Researcher: A helical phenylalanine sits among small and charged residues at this site on a putative translation initiation inhibitor of the yjgF family, from Alphaproteobacteria.

The target sequence is: MTIDLIETAEAALPLGHYSQAAAHRGTLYLSGILPVALDGDTLAVRPFDEQVDLVLAHAGAILSKAGATVADIVKVSIYMTDISNWTSFDARYARFVGNHRPARAVIPVPALHHGFDVEIELIAAVKG

The starting nanobody is: EVQLVESGGGLVQAGGSLRLSCVASGIDIEYYYMAWYRQPPGNERDWVATIFGSYTAYADSVKGRFTVSRDNAKNTLYLQMNSLEPEDTATYYCWDLRYNIWGQGTLVTVSS

Predicted structure:
Amino acid sequence: MTIDLIETAEAALPLGHYSQAAAHRGTLYLSGILPVALDGDTLAVRPFDEQVDLVLAHAGAILSKAGATVADIVKVSIYMTDISNWTSFDARYARFVGNHRPARAVIPVPALHHGFDVEIELIAAVKG
Amino acid sequence: EVQLVESGGGLVQAGGSLRLSCVASGIDIEYYYMAWYRQPPGNERDWVATIFGSYTAYADSVKGRFTVSRDNAKNTLYLQMNSLEPEDTATYYCWDLRYNIWGQGTLVTVSS
């Protein structure tokens, strides 16, 4: 059984010892995605809504590289430093997933790396 | 019933400008994950630019010269291409993530 490691320059490249995603037996596991700029800059912390667009765009690029679409998303976990942003996140997330309704959890956390306000991770189905 | 139709390609001299359009039907492109790709003659399809919500990103080879944008009222995605070089010669495709739909492509030829 092989594990296929996914990497695309269309999303922020890993800043540590991990892959953007790993695929095994028809399942794709995305690493936690922080709103890191495509050039790797971690010092520019954007307004929350822009951070959401950035993490979802990275997710889109990684899904595409793995041959998956939005309809293939099984589970989304969302980590927020300020739960009062739930409604703003939900509005943008709903546009990203469209009519699809994957399993979801929104988890408040004390802090995220580099002072970011949102991180997401996804599990998706892919052809094994 | 989702359809993407590119237009605006043609022959242009090096240093020139061109604006490509991608008219979408069957989807609302506001906050929709969309991208431009290009396929140079005899080569693989390369990523050019992405737009999603307020997020835009560009391949290094076009950064500073190309700008992706959208007009929600016209349901149209644009690619403004400035300072064109012969290496930009390719068929340009509009693509969407949700349905994995490609347009038919529009040819851009940049002459020296």

How do they meet?

Modeller: The nanobody's CDR loops lie against target helices around A57 and that phenylalanine, F96, while its framework reaches target loop residues E10 and L38. Numbering is sequential along each chain and follows no antibody scheme. All structures and binding outcomes here are computed predictions, not measurements.

Researcher: Binder Y33, in CDR1, rests against target A57 and G60 and hydrogen-bonds to the backbone of A57 and A61. What does Y33V do?

Modeller: It ranks worse than the start, and the mutant cannot be placed reliably on the target. Valine may be too short to reach the helix.

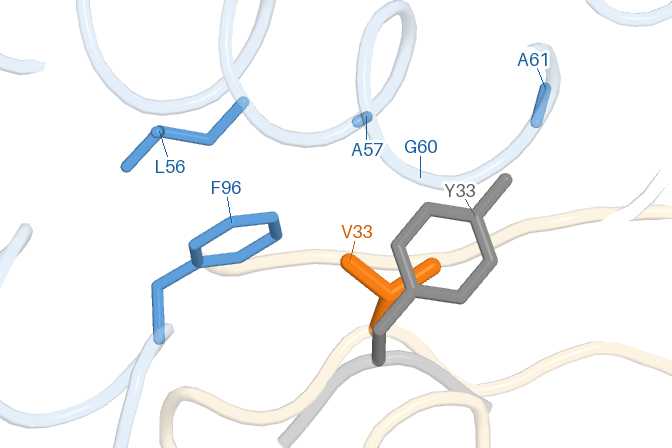
Y33V is shown with the old side chain gray, the new one orange, and target L56, A57, G60, A61 and F96 blue. In every panel, a dashed line is a polar contact in that particular model; the discussion ignores those that don't recur across predictions.

Researcher: In CDR2, binder F52 contacts target D53, L56, A57 and F96. How does F52R fare?

Modeller: That mutant ranks far worse, with no dependable placement. Arginine probably brings a charge into a largely nonpolar patch that suits a phenyl ring.

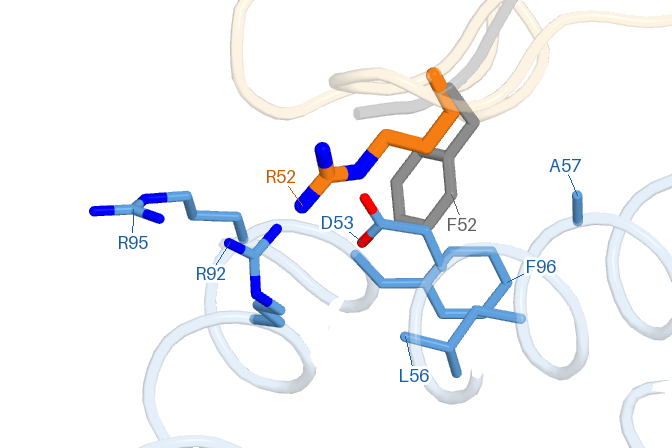
F52R is overlaid on the earlier pose, near target D53, L56, A57 and F96.

Researcher: What about A57Y with R98D? The binder's own A57 grazes target L38, and its R98, in CDR3, hydrogen-bonds to the backbone of target R95.

Modeller: Together they rank far worse and leave the pose uncertain. Tyrosine could crowd the target loop, and aspartate cannot donate arginine's hydrogen bond, but neither effect is isolated.

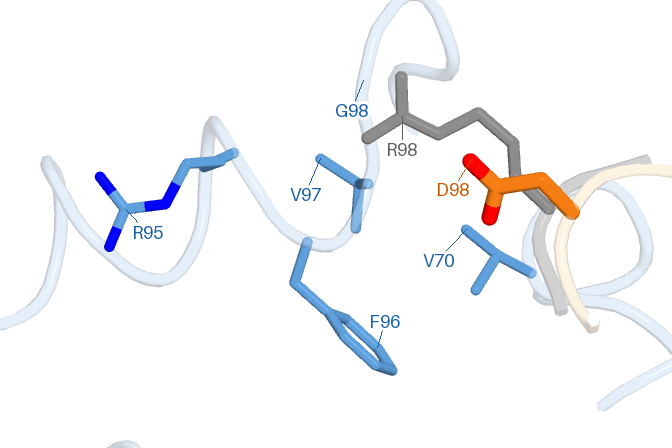
R98D appears beside target V70, R95 and F96.

Researcher: Suppose F52Y comes with R98Q, altering the ring against target L56 and F96 and the side chain bonded to target R95.

Modeller: The pair ranks about the same, so the start remains the current lead. Binder Y52 keeps the ring's contacts, while Q98 meets target V70 and F96 and hydrogen-bonds to the F96 backbone. Binder Y55 also gains target H58, and binder N100 gains target T69. These added contacts bring no net benefit.

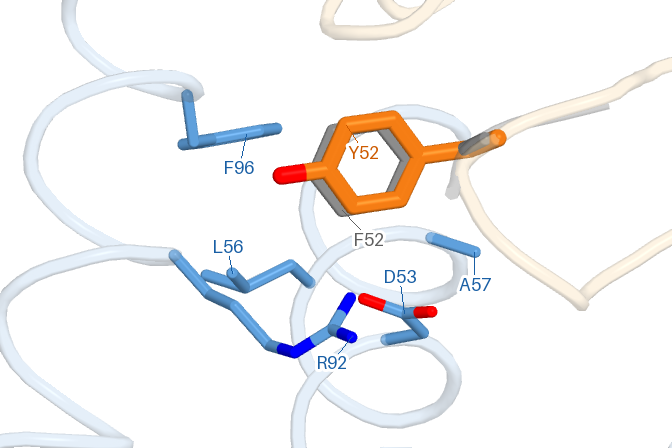
F52Y is shown among target D53, L56, A57 and F96.

Researcher: And Y33P with Y58F? Binder Y33 bonds to the target helix backbone, whereas binder Y58 only brushes target L38.

Modeller: This ranks far worse, and no trustworthy arrangement emerges. Proline could both lose the reach to the helix and distort the binder's backbone, though Y58F may contribute.

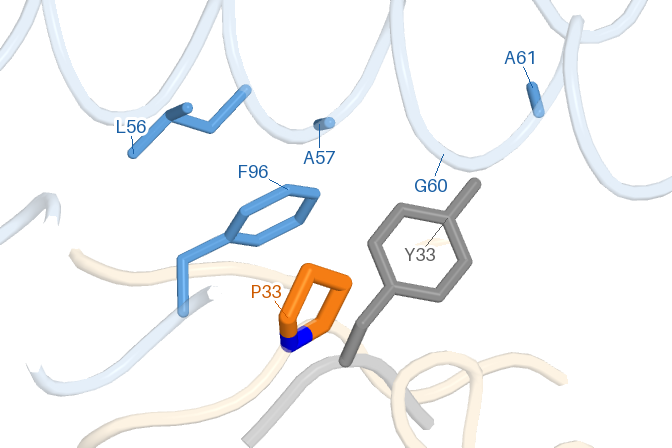
Y33P faces target A57, G60 and A61.

Researcher: How does Y33D do alone, replacing that same ring over target A57 and G60?

Modeller: Far worse than the current lead, with the pose unresolved. A short, charged side chain is probably costly to bury against a surface offering no countercharge.

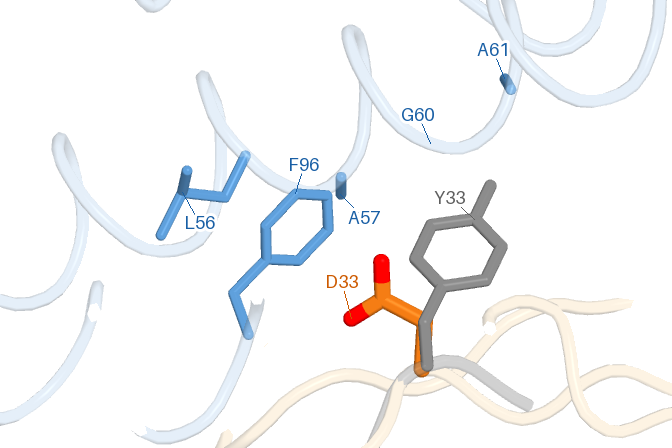
Y33D is superimposed on the earlier pose, beside target A57, G60 and A61.

Researcher: What happens with R98Q by itself, replacing the arginine bonded to the backbone of target R95?

Modeller: It ranks better and becomes the current lead. Binder Q98 only skims target V70, R95 and F96, while binder N100 settles against target T69. Removing a positive charge near target R95 may help, or the shorter side chain may let CDR3 sit more comfortably. The comparison also suggests that F52Y cancels this benefit in the earlier pair.

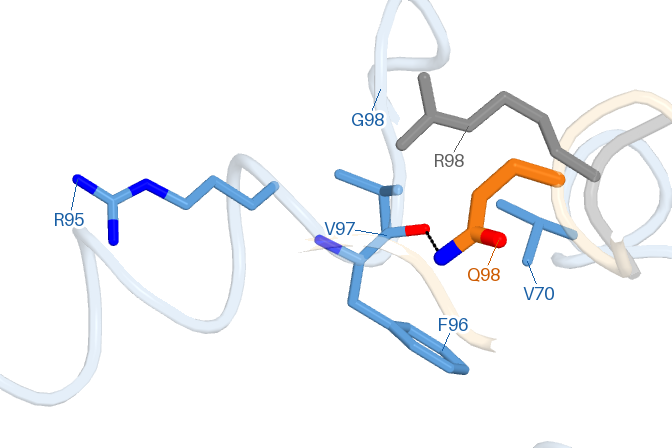
R98Q is drawn with target V70, R95 and F96.

Researcher: Binder M34, in CDR1, has no persistent contact with the target. Does M34L matter?

Modeller: The ranking is essentially unchanged, and methionine stays. Leucine makes no lasting contact either, so this probably just exchanges similar side chains within the nanobody's fold.

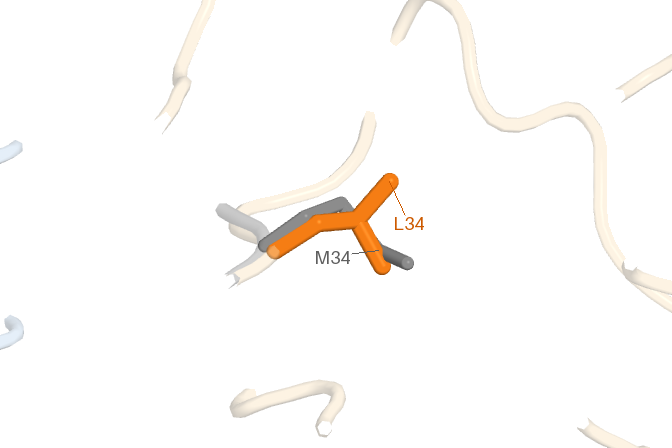
M34L is shown with no target residue close enough to draw.

Researcher: In the current lead, binder A57 in CDR2 leans on target L38. What comes of A57G?

Modeller: The mutant ranks far better, and G57 is carried forward with Q98. Glycine hardly reaches target L38, but binder framework residue Y37 now presses against target E10, its hydrogen-bond partner. Losing the methyl group, or gaining backbone freedom, may let the framework fit the target loops more closely.

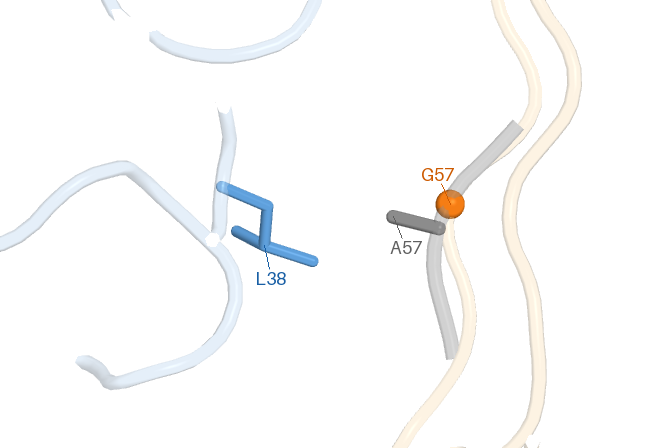
Binder change A57G appears next to target L38.

Researcher: Consider Y33L with Y99S. Binder Y33 still has its helix contacts and backbone hydrogen bonds, while Y99, in CDR3, has no regular target partner.

Modeller: This pair ranks better, and both changes enter the current lead. Binder L33 touches target A57 without those hydrogen bonds, and S99 finds no regular partner. Leucine may supply nonpolar reach that valine, proline and aspartate lack. The bonds look dispensable in this background, but neither change can take the credit alone.

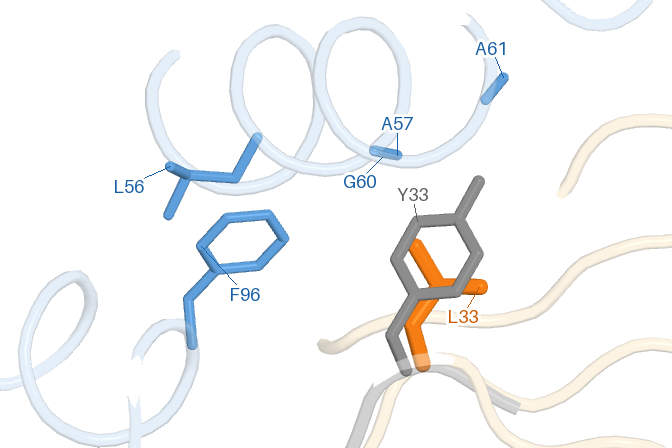
Y33L is shown opposite target L56, A57, G60 and A61.

Researcher: Binder L97, in CDR3, nestles against target G60, V70 and F96. Where does L97Q rank?

Modeller: It ranks worse. Glutamine keeps only the contact with target G60. Its polar amide is probably a poor match for the hydrophobic V70 and F96 side chains.

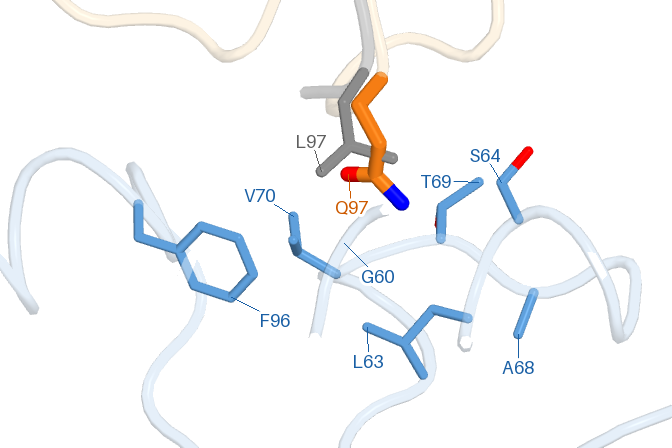
L97Q is surrounded by target G60, S64, V70 and F96.

Researcher: What if Y55I accompanies L97V? Binder Y55, in CDR2, lies across target D53, L54 and A57, and binder L97 covers that hydrophobic patch.

Modeller: The combination ranks far worse. I55 keeps target D53 and L54 but loses A57, and V97 merely grazes target G60 and S64. Binder L33 gains target G60, and binder Q98 gains target V70 and F96. However, binder Y37 loses its packing against target E10, W47 loses target L38, and S54 loses its backbone hydrogen bond to target D53. The two smaller, beta-branched residues may shift the whole interface, though their shares are unknown.

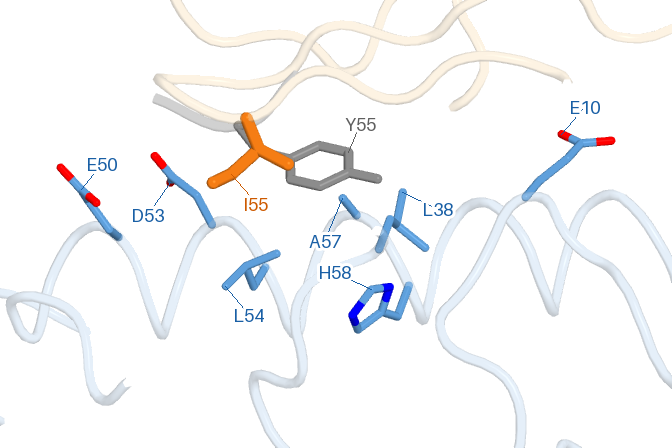
Y55I is drawn near target D53, L54, A57 and H58.

Researcher: And Y55L alone, in place of the ring spanning target D53, L54 and A57?

Modeller: It ranks far worse, and the prediction settles on no convincing pose. Hydrophobicity alone seems insufficient here, and tyrosine's broad, flat side chain probably covers the helix better.

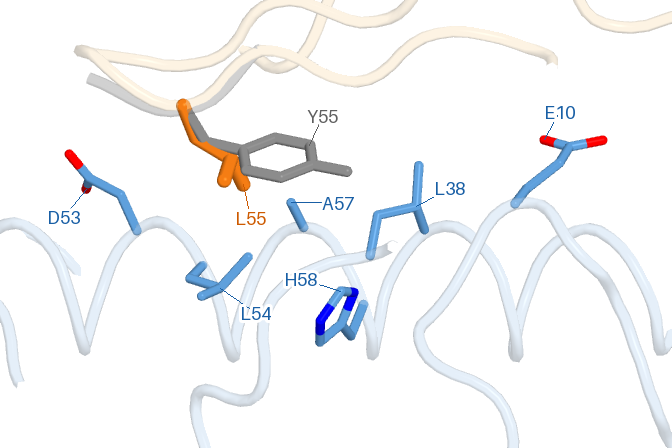
Y55L is laid over the earlier pose, beside target D53, L54 and A57.

Researcher: Binder Y31, in CDR1, lies along target R95. What is the effect of Y31K?

Modeller: The mutant ranks worse. Lysine still contacts target R95, but binder N100 loses target T69. Bringing two positive charges together is a plausible cause.

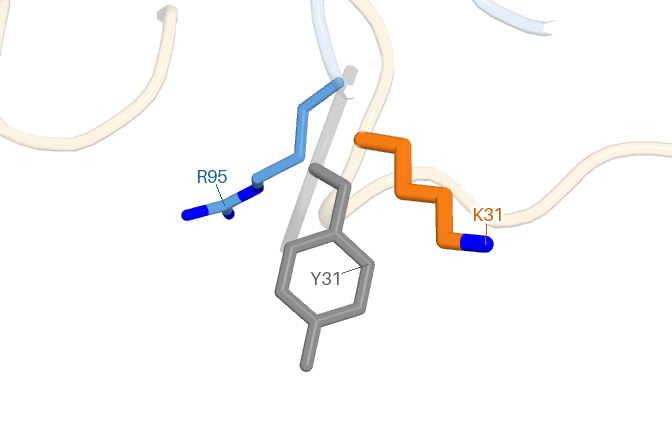
Y31K is shown beside target R95.

Researcher: How about F52Y with G57L? Binder F52 sits against target D53, L56, A57 and F96, and binder G57 scarcely meets target L38.

Modeller: They rank far worse than the current lead. Y52 retains the ring's partners, and L57 presses against target L38. Binder Y55 trades target A57 for E50, and binder S54 loses a hydrogen bond to target D53. Bulk at binder position 57 may displace CDR2, consistent with glycine outranking alanine, although the added hydroxyl at 52 could also cost something.

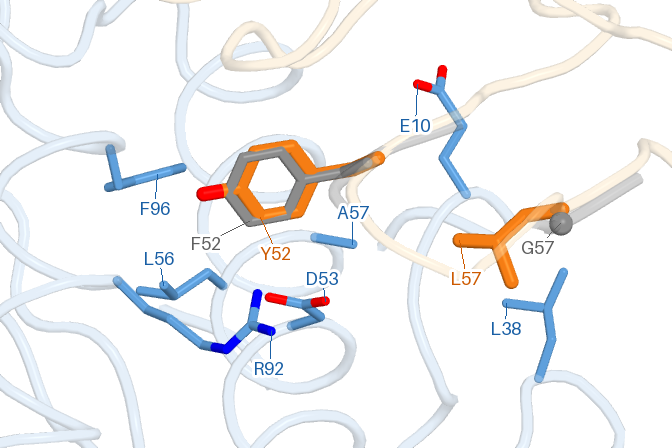
F52Y and G57L appear with target L38, D53, L56, A57 and F96.

Researcher: What do Y31D and Y32N do together? Binder Y31 contacts target R95, while its neighbor Y32 has no stable target contact.

Modeller: They rank about level with the current lead and are not kept. D31 still meets target R95, and N32 has no stable partner. Binder L97 gains a backbone hydrogen bond to target T69, while binder N100 loses its contact there. Attraction between aspartate and arginine might make up for the missing ring.

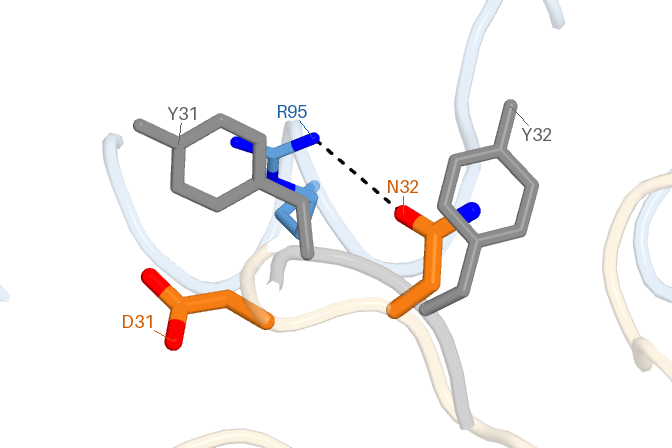
Y31D and Y32N are drawn with target R95.

Researcher: Which design ranks best overall?

Modeller: The one carrying Y33L, A57G, R98Q and Y99S. It ranks far better than the start, and its interface is predicted with confidence.

Its sequence is: EVQLVESGGGLVQAGGSLRLSCVASGIDIEYYLMAWYRQPPGNERDWVATIFGSYTGYADSVKGRFTVSRDNAKNTLYLQMNSLEPEDTATYYCWDLQSNIWGQGTLVTVSS

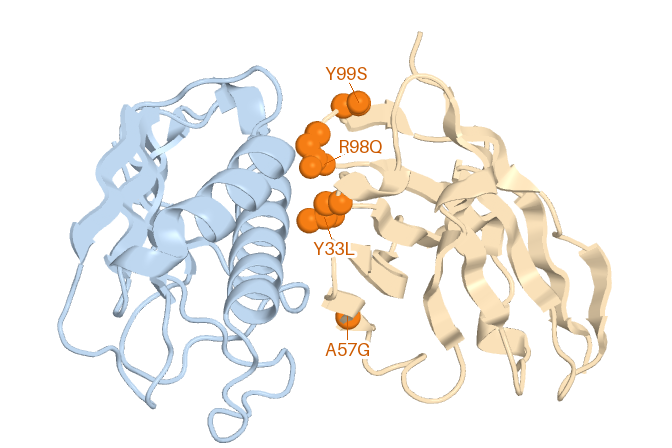
The whole final complex shows the target in pale blue and the binder in pale orange, with side chains that differ from the start as orange spheres.

Researcher: So what does this target want from a binder?

Modeller: The predictions favor aromatic and nonpolar cover for its helices. That means binder F52 over target L56, A57 and F96, binder Y55 across target D53, L54 and A57, and binder L97 against target G60, V70 and F96. Binder position 33 seems to need an uncharged side chain with enough reach, such as leucine, which is seen only alongside S99. Glycine is favored at binder position 57, and glutamine over arginine at 98.

Around that core, binder S54 hydrogen-bonds to target D53, framework Y37 and W47 engage the target loops, and binder Y31, W95 and N100 meet target R95, S64 and T69 respectively. Of these, only Y31 is probed directly.

The predictions argue against arginine at binder position 52, aliphatic replacements at 55, a polar amide at 97, lysine at 31, and short or charged residues at 33. Bulk at 57 also looks unfavorable, though the larger residues there appear only in paired changes.